Side-chain choices for an antibody against a putative pre-16S rRNA nuclease

The target, a putative pre-16S rRNA nuclease from Hyphomicrobiales or possibly one domain of it, has this sequence: MAIITIDRVISHLLSKQTIAGLDLGTKTIGIAISDISLTFSNPRPVIQRKKFTLDALKLIKIFDHENVGVAIIGLPINMDGSNGPRVQATRTFVSNIAMYTKIPFIFWDERLSTIAAQRHLLEIDVSRIKRENRIDSAAAAFILQGALDRIQILRQNHTEG

The starting binder is an antibody Fv: VH: EVQLVQSGAEVKKPGSSVKVSCKASGGDTSILGINWVRQAPGQGLEWMGGILSSEGTTNYAQKFQGRVTITADESTSTAYMELSSLRSEDTAVYFCARGTQTNPFGLAIWGQGTMVTVSS VL: QSVLTQPPSASGTPGLRVTISCSGSSSDVEDVIINWYQHLPGTAPKLLIHSDDLRPSGVPDRFSGSKSGTSASLAISGLQSEDEADYYCAAFDVDLDSLVFGGGTKLTVL

Folding the sequences together gives this model.
């Protein structure tokens, strides 16, 4: 299974595939799914964690149903650059899921979900996040939106270069 | 479109071994996620084992543990299944099959099958 | 050790609907992913349904999968004579890291 960088995302997506955003917690996995234009992040209901193998099967079913081609997973680095307590758990989770799926993963430094990405979500649809009443999936939506905004910048720079 | 092309039919004696090849061509030629499934006459489909991860980890059905070896040659895009200590009950059609990227256990792509006959 | 139980045979009338069941021996099928295969003798098996209820490209929408409680079902509406085949459910057993096929159902179209 490939771990890739954000600039490689377009080369790994087939037509009409989406991008997933994941927020790995101790009790839940937050999930967000992009639209096919790769513009907007849409939160989904969380997975209530049980054991890894059952969690993995639930994710695979979601990836199939949402036509996911790439997954972004938040890497909880502290604002001062030190590793947060969940960094190794996140890396281990991605390493272990390779038996269950071959889609590439991107580790997303959660500090890169900047004020610009948060403002974008606030401007376009805060009520959508609230209507779904999914606090843990709100973090996954922020992670994915930050990545989608970066992808859009990279596509614009590539086209204008 | 990717295709899986298997080696030809074989006739073997009891106690010998057979090695069946499965070559991927025509698209994504990765042999990761190749599974081997057989069907004996009058029987259902039976999973034998597979290459289950990107690091080439193999797993085998308990029934075949110790008799089956599944290997891969990525340079030729070819997977192999070797079954040793053949018995008459091993007479079957042997298939290779590959899953999708998101779900390696939904076997979307199948080889044409290889008949192996074990007789004295 | 997982076992997927299917009826050994089923029959249906052209134009009508038939269902084929698949149940786990001791496990709740709600916790596993079910795939369905069609197998015509002399050919390779064909994936009909993956991830419980998704059809691959090229599979007619008269084929559908569902899962409820301890069992999964394949349904074929508008039954046609070419649907006469063997049908298998399959699942990945997470405890053994193994694929498991059901025993198969021979569908006859009368």
């Amino acid at each position: 299974m490939a771990i890739i960088t954000i600039d490689r995302v377009i080369s790994h997506l087939l037509s009409k595939q989406t991008i997933a955003g994941l927020d790995l917690g101790t009790k839940t996995i937050g999930i967000a799914i992009s639209d096919i234009s790769l513009t907007f992040s849409n939160p989904r209901p969380v997975i209530q964690r049980k054991k890894f193998t059952l969690d993995a099967l639930k994710l695979i079913k979601i990836f199939d149903h949402e036509n996911v081609g790439v997954a972004i997973i938040g890497l909880p680095i502290n604002m001062d650059g030190s590793n947060g307590p969940r960094v190794q758990a996140t890396r281990t989770f991605v390493s272990n899921i390779a038996m269950y799926t071959k889609i590439p993963f991107i580790f997303w430094d959660e500090r890169l979900s900047t004020i610009a990405a948060q403002r974008h979500l606030l401007e376009i649809d805060v009520s959508r996040i609230k209507r779904e009443n999914r606090i843990d999936s709100a973090a996954a939506a922020f992670i994915l939106q930050g990545a989608l905004d970066r992808i859009q910048i990279l596509r614009q720079n590539h086209t204008e270069g | 479109e990717v295709q899986l092309v298997q080696s030809g039919a074989e006739v073997k004696k009891p106690g010998s071994s057979v090695k069946v090849s499965c070559k991927a061509s025509g698209g994504d030629t990765s042999i990761l996620g190749i599974n081997w499934v057989r069907q004996a006459p009058g029987q259902g489909l039976e999973w034998m084992g597979g290459i289950l991860s990107s690091e080439g980890t193999t797993n085998y059905a308990q029934k075949f543990q110790g008799r089956v070896t599944i290997t891969a040659d990525e340079s030729t895009s070819t997977a192999y299944m070797e079954l040793s200590s053949l018995r008459s009950e091993d007479t079957a059609v042997y298939f290779c099959a590959r899953g999708t990227q998101t779900n390696p256990f939904g076997l979307a792509i199948w080889g044409q099958g290889t008949m192996v006959t074990v007789s004295s | 050790q997982s076992v997927l139980t299917q009826p050994p045979s089923a029959s249906g009338t052209p134009g009508l609907r038939v269902t084929i069941s698949c149940s786990g021996s001791s496990s709740d099928v709600e916790d596993v992913i079910i795939n369905w295969y069609q197998h015509l003798p002399g050919t390779a098996p064909k994936l009909l349904i993956h991830s419980d209820d998704l059809r691959p490209s090229g599979v007619p929408d008269r084929f559908s999968g569902s899962k409820s409680g301890t069992s999964a079902s394949l349904a074929i509406s508008g039954l046609q004579s070419e649907d006469e085949a063997d049908y298998y459910c399959a699942a990945f057993d997470v405890d053994l890291d193994s694929l498991v096929f059901g025993g198969g159902t021979k569908l006859t179209v009368l």

Binder residues carry the prefix H: for the heavy chain or L: for the light chain, and unprefixed residues belong to the target. Numbering is sequential along each chain and follows no antibody scheme. All structures and outcomes here are computed predictions, with no experiment to confirm them.

The site has two main parts. A helical stretch of the target presents Thr53, Leu57, Ile60, Lys61, Asp64 and His65, mostly to the light chain. The segment from Tyr100 to Ile103 mainly meets CDR-H3. Each variant is one mutation of the baseline, the best design so far, which at first is the starting antibody.

We begin with tryptophan in place of L:Ile33, a CDR-L1 residue that rests against Leu57, Ile60 and Lys61. The predicted binding call is a large loss. The variant has no reliable modelled position on the target, so its contacts cannot be read. The indole ring is probably too bulky for the space isoleucine fills against the helix, and isoleucine stays.

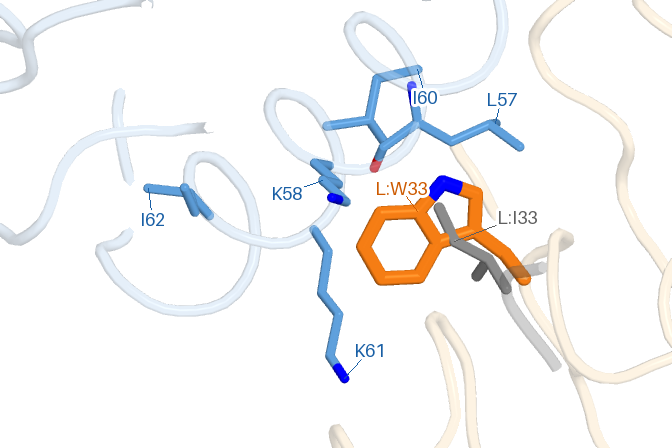
Tryptophan (orange) in place of L:Ile33 (gray), overlaid on the baseline pose, with target residues including Leu57, Ile60 and Lys61 in blue. Here and below, any dashes link polar atoms that lie close in one sampled model; the text counts only contacts that most of the models share.

Next comes lysine in place of H:Asn103, which lies in CDR-H3 and touches Ile60. This binder is expected to hold the target far less avidly than the baseline and is set aside. No dependable complex emerges. A long, charged side chain may be hard to accommodate beside a hydrophobic residue, where it would have to shed water.

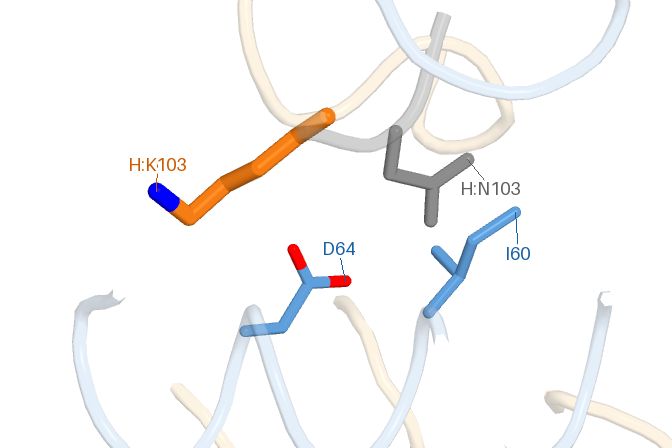
Lysine in place of H:Asn103, near target Ile60 and Asp64.

The neighbouring H:Thr102 hydrogen-bonds to Asp64, leans on Ile103 and bonds through its backbone to Thr101. Introduce aspartate in its place and what you get is a steep decline in predicted binding. The bound arrangement becomes uncertain, but repulsion is a reasonable inference, since the mutation sets one carboxylate beside another on Asp64. The baseline is unchanged.

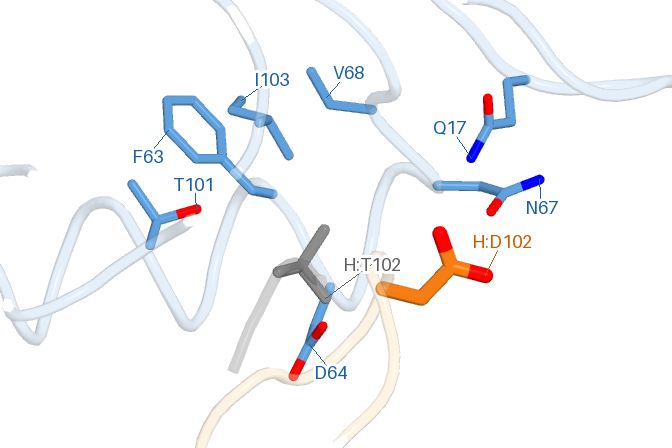
Aspartate in place of H:Thr102, overlaid on the baseline pose, with target Phe63, Asp64, Thr101 and Ile103.

In CDR-L3, consider leucine in place of L:Val94, which sits against Thr53 and Leu57. What this produces is much weaker modelled binding, with no trustworthy placement on the target. Both side chains are hydrophobic, so the likely issue is shape: leucine reaches farther and branches one carbon later. Valine is kept.

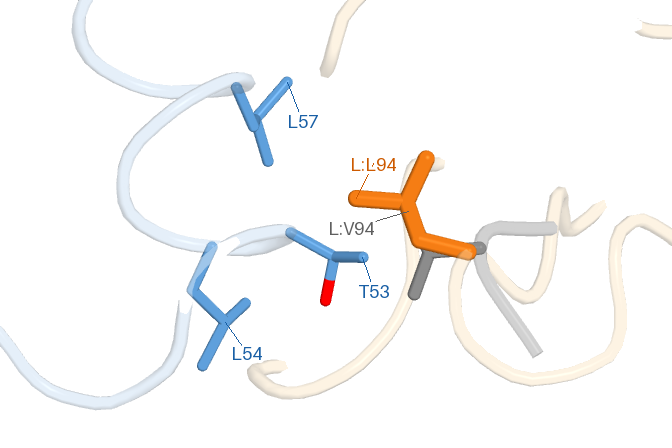
Leucine in place of L:Val94, beside target Thr53, Leu54 and Leu57.

Now take leucine in place of H:Thr102, the threonine that contacts Asp64, Thr101 and Ile103. The prediction is a binder far looser than the baseline, so this mutation is also dropped. No convincing complex is available to inspect. Leucine brings no charge, which suggests that its size or branching fits this spot poorly.

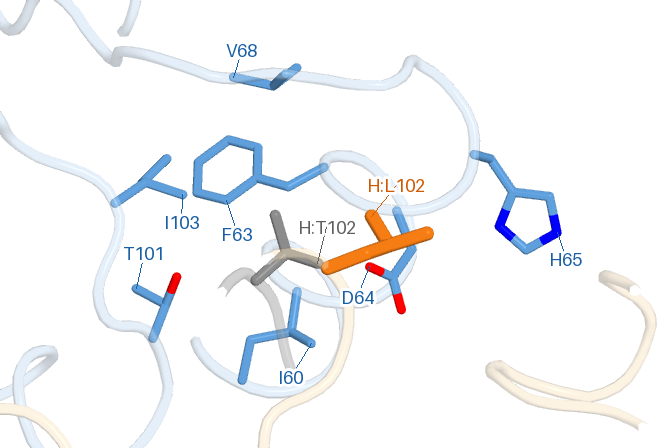
Leucine in place of H:Thr102, overlaid on the baseline pose, among target Ile60, Phe63, Asp64 and Ile103.

In CDR-L2, a variant puts arginine in place of L:Leu54, which lies across Asp64 and His65. The computed call is a loss, and leucine remains. Arginine touches His65 but gives up the contact with Asp64, forming no salt bridge despite the opposite charges. Elsewhere, H:Thr102 loses its backbone bond to Thr101, and H:Asn103 leaves Ile60. The leucine may therefore help seat the antibody in a way that also benefits CDR-H3.

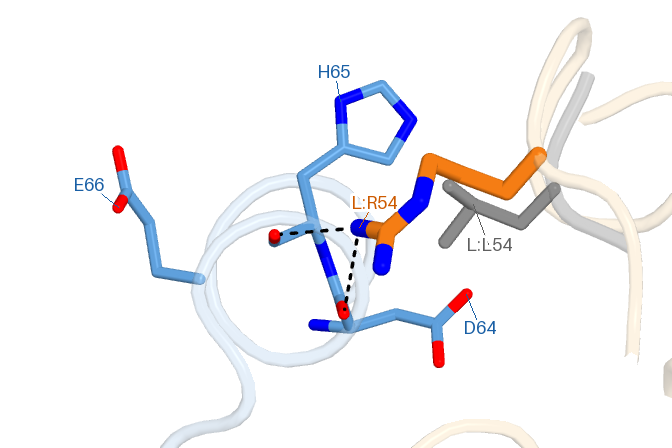
Arginine in place of L:Leu54, with target Asp64, His65 and Glu66.

Phenylalanine in place of H:Asn103 offers Ile60 an aromatic ring where it had a small amide. By prediction, this binder should bind much less avidly than the baseline. Its position on the target is unresolved. Since lysine and phenylalanine differ in chemistry but are both larger than asparagine, limited room is a plausible shared cause. Asparagine is retained.

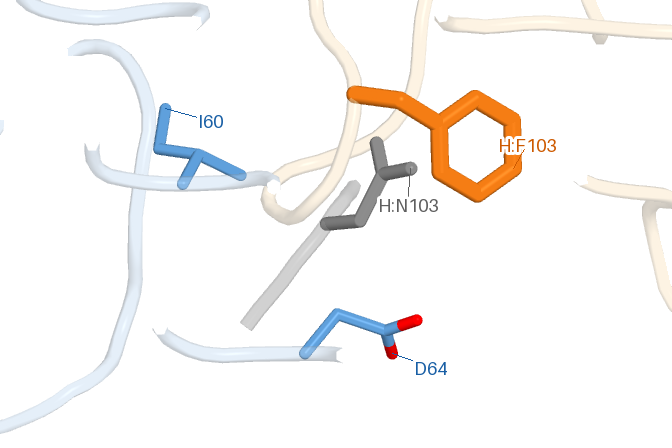
Phenylalanine in place of H:Asn103, near target Ile60 and Asp64.

Valine in place of H:Thr102 swaps a hydroxyl for a methyl group in the residue that bonds to Asp64 and touches Ile103. Make this mutation and you get an improvement in predicted binding, so the variant becomes the baseline. Valine nestles against Phe63, Asp64 and Ile103 and keeps the backbone bond to Thr101. The hydrogen bond to Asp64 disappears, as does one from H:Gln101 to the Lys102 backbone.

Taken together, aspartate, leucine and valine suggest a snug, largely hydrophobic recess that suits threonine's compact, beta-branched shape. Filling it with nonpolar atoms appears to be worth more than the hydrogen bonds given up.

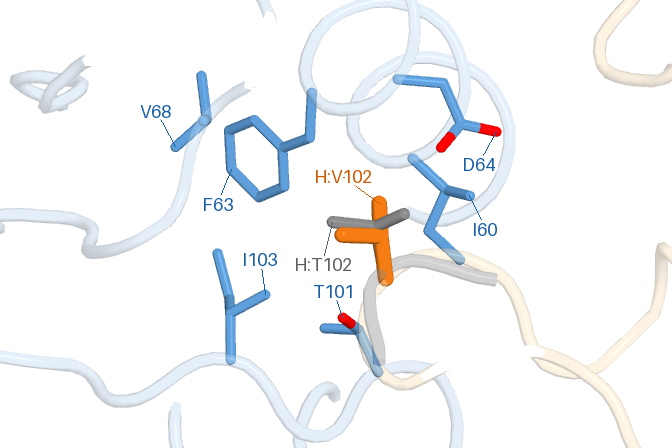
Valine in place of H:Thr102, among target Phe63, Asp64, Thr101 and Ile103.

On this baseline, consider proline in place of H:Gln101. The glutamine lies against Lys102, and its backbone hydrogen-bonds to Thr101 and to the main chain of Lys102. The mutation produces far weaker computed binding and is not kept. No reliable bound structure results. Proline lacks an amide hydrogen and restricts backbone angles, so it probably disrupts the main-chain pairing between CDR-H3 and the target loop.

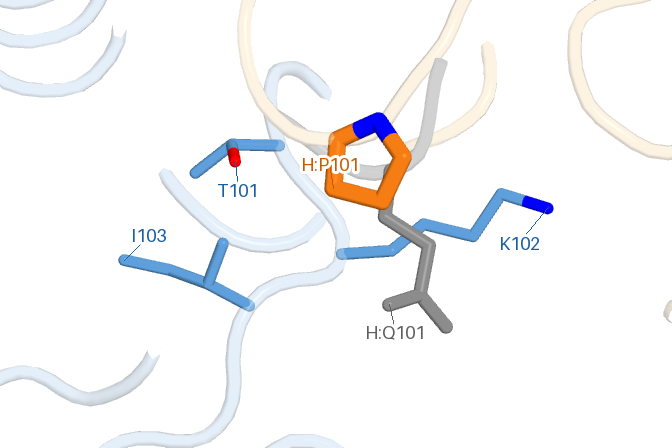
Proline in place of H:Gln101, overlaid on the baseline pose, with target Thr101, Lys102 and Ile103.

In CDR-H1, aspartate goes in place of H:Ser30, which only grazes Lys102. This binder is predicted to be tighter than the baseline. The aspartate forms a salt bridge with Lys102, and a hydrogen bond appears elsewhere between L:Asp97 and Tyr100. Turning a marginal contact into a charge pair plausibly contributes to the gain. H:Asp30 joins H:Val102 in the baseline.

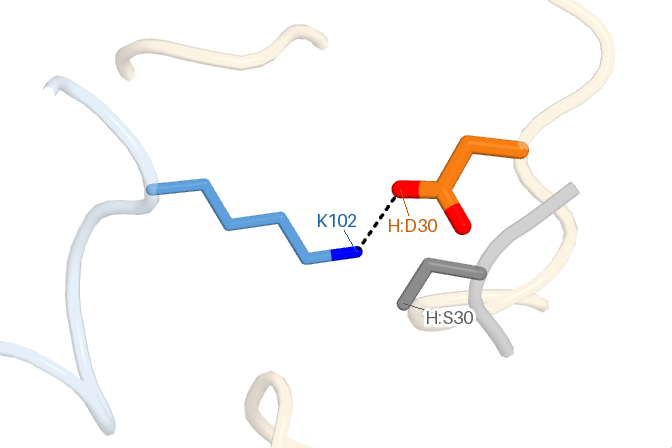
Aspartate in place of H:Ser30, beside target Lys102.

Back in CDR-L3, take leucine in place of L:Phe92, whose ring contacts Leu57 and Tyr100 in the current baseline. The modelled binding call is a large loss, and the variant cannot be placed on the target with confidence. Phenylalanine spans the two parts of the site, and leucine likely lacks the reach and flat face to do the same. The ring stays.

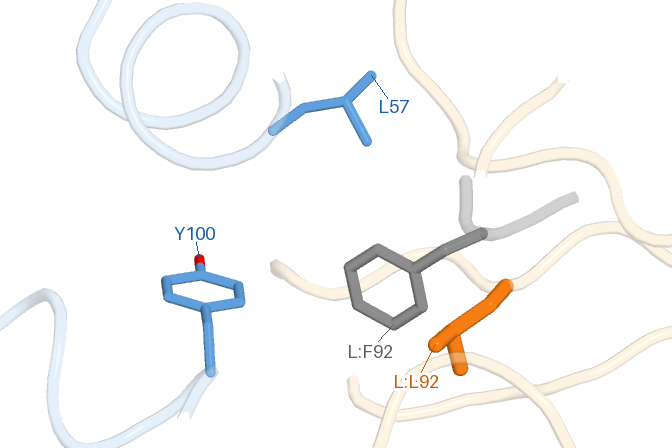
Leucine in place of L:Phe92, with target Leu57 and Tyr100.

Another CDR-H3 variant has asparagine in place of H:Pro104, which rests on Tyr100. This binder is expected to bind far more avidly than the baseline, and the mutation is carried forward. Asparagine still touches Tyr100, now pairs with it backbone to backbone, and hydrogen-bonds to the main chain of Ala98 and Met99. Its side-chain amide and backbone NH supply donors that proline lacks, and these probably satisfy exposed carbonyls at the end of the target helix.

The surrounding contacts shift too. H:Gln101 gains hydrogen bonds to the backbones of Lys102 and Ile103, and H:Val102 reaches Ile60. In exchange, the packing of H:Ser53 against Met99 and of H:Gln101 against Ile103 is lost, along with a hydrogen bond from H:Asn103 to Asp64. Some of the benefit may thus come from the whole loop settling differently.

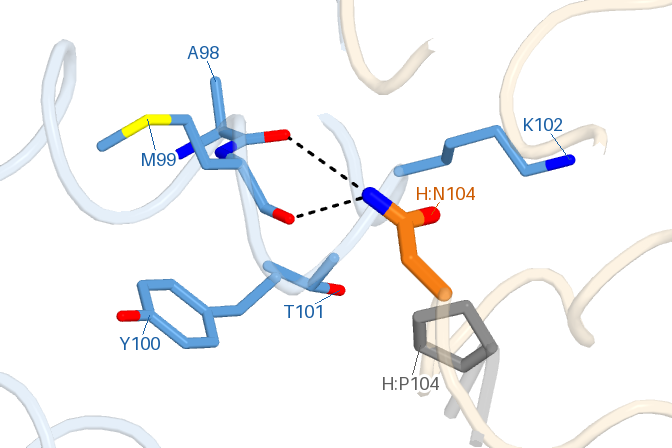
Asparagine in place of H:Pro104, alongside target Ala98, Met99 and Tyr100.

In CDR-L1, L:Asp31 makes a salt bridge with Lys50. Introduce methionine in its place and you get essentially no shift in predicted binding, so the baseline keeps aspartate. Methionine finds no lasting partner, and L:Asp52 stops packing against Lys61. However, L:Glu30 now touches Leu54, while L:Val32 touches Lys58 and bonds through its backbone to Lys61. These contacts may offset the losses, or the salt bridge may be worth little.

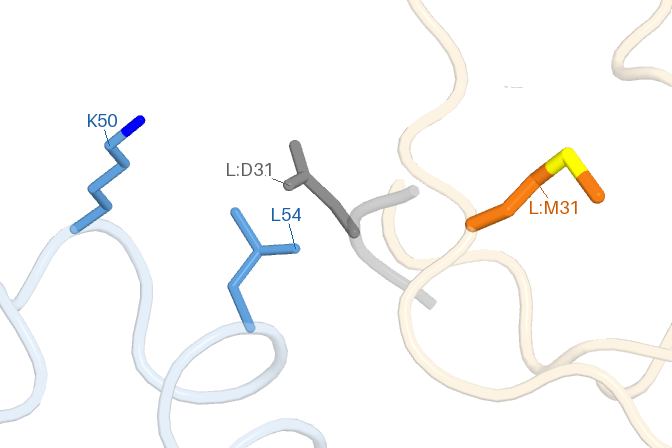
Methionine in place of L:Asp31, with target Lys50 and Leu54.

In CDR-H1, consider proline in place of H:Leu32, whose backbone hydrogen-bonds to Lys102. What this produces is roughly unaltered modelled binding, and leucine is kept. The bond survives, presumably because it uses the carbonyl oxygen, which proline also has. The salt bridge from H:Asp30 to Lys102 is lost, however, and the contacts do not explain why that costs so little. This is a reason for caution in crediting the earlier gain to that bridge alone.

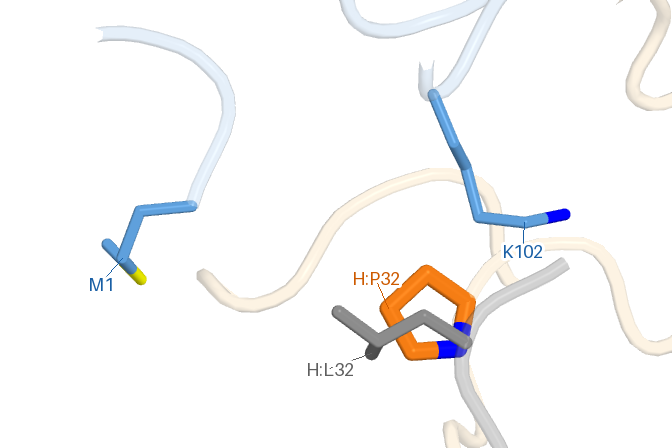
Proline in place of H:Leu32, near target Met1 and Lys102.

The best design overall has valine in place of H:Thr102, aspartate in place of H:Ser30 and asparagine in place of H:Pro104. It is predicted to bind far better than the starting antibody, and its interface is modelled with confidence.

Its sequence is: VH: EVQLVQSGAEVKKPGSSVKVSCKASGGDTDILGINWVRQAPGQGLEWMGGILSSEGTTNYAQKFQGRVTITADESTSTAYMELSSLRSEDTAVYFCARGTQVNNFGLAIWGQGTMVTVSS VL: QSVLTQPPSASGTPGLRVTISCSGSSSDVEDVIINWYQHLPGTAPKLLIHSDDLRPSGVPDRFSGSKSGTSASLAISGLQSEDEADYYCAAFDVDLDSLVFGGGTKLTVL

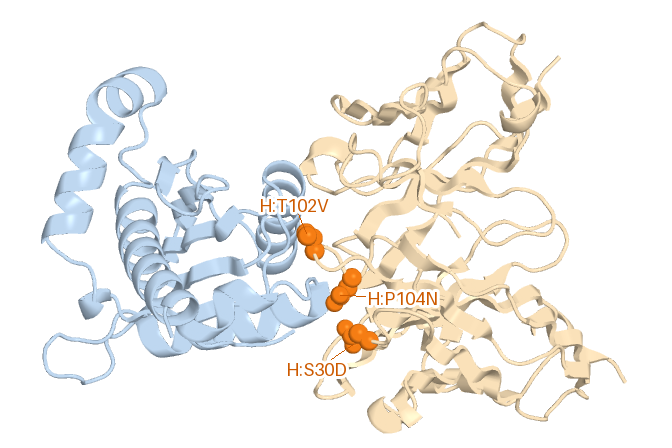
The whole final complex, with the target in pale blue, the binder in pale orange and the side chains that differ from the start as orange spheres.

For this target, the predictions favor a CDR-H3 that hydrogen-bonds along the main chain from Ala98 to Ile103. That means a backbone free to pair at H:101, a compact, beta-branched hydrophobe at H:102, the small asparagine at H:103 and an amide donor at H:104. An acidic residue at H:30, near Lys102, is also favored, although individual salt bridges appear dispensable.

On the light chain, the predictions favor keeping the hydrophobic shapes of L:Ile33, L:Leu54 and L:Val94 along the target helix, with the aromatic L:Phe92 against Tyr100. They argue against extra bulk at L:33, L:94, H:102 or H:103, a negative charge at H:102 beside Asp64, arginine at L:54, a smaller aliphatic residue at L:92, and proline at H:101, where the backbone itself helps form the interface.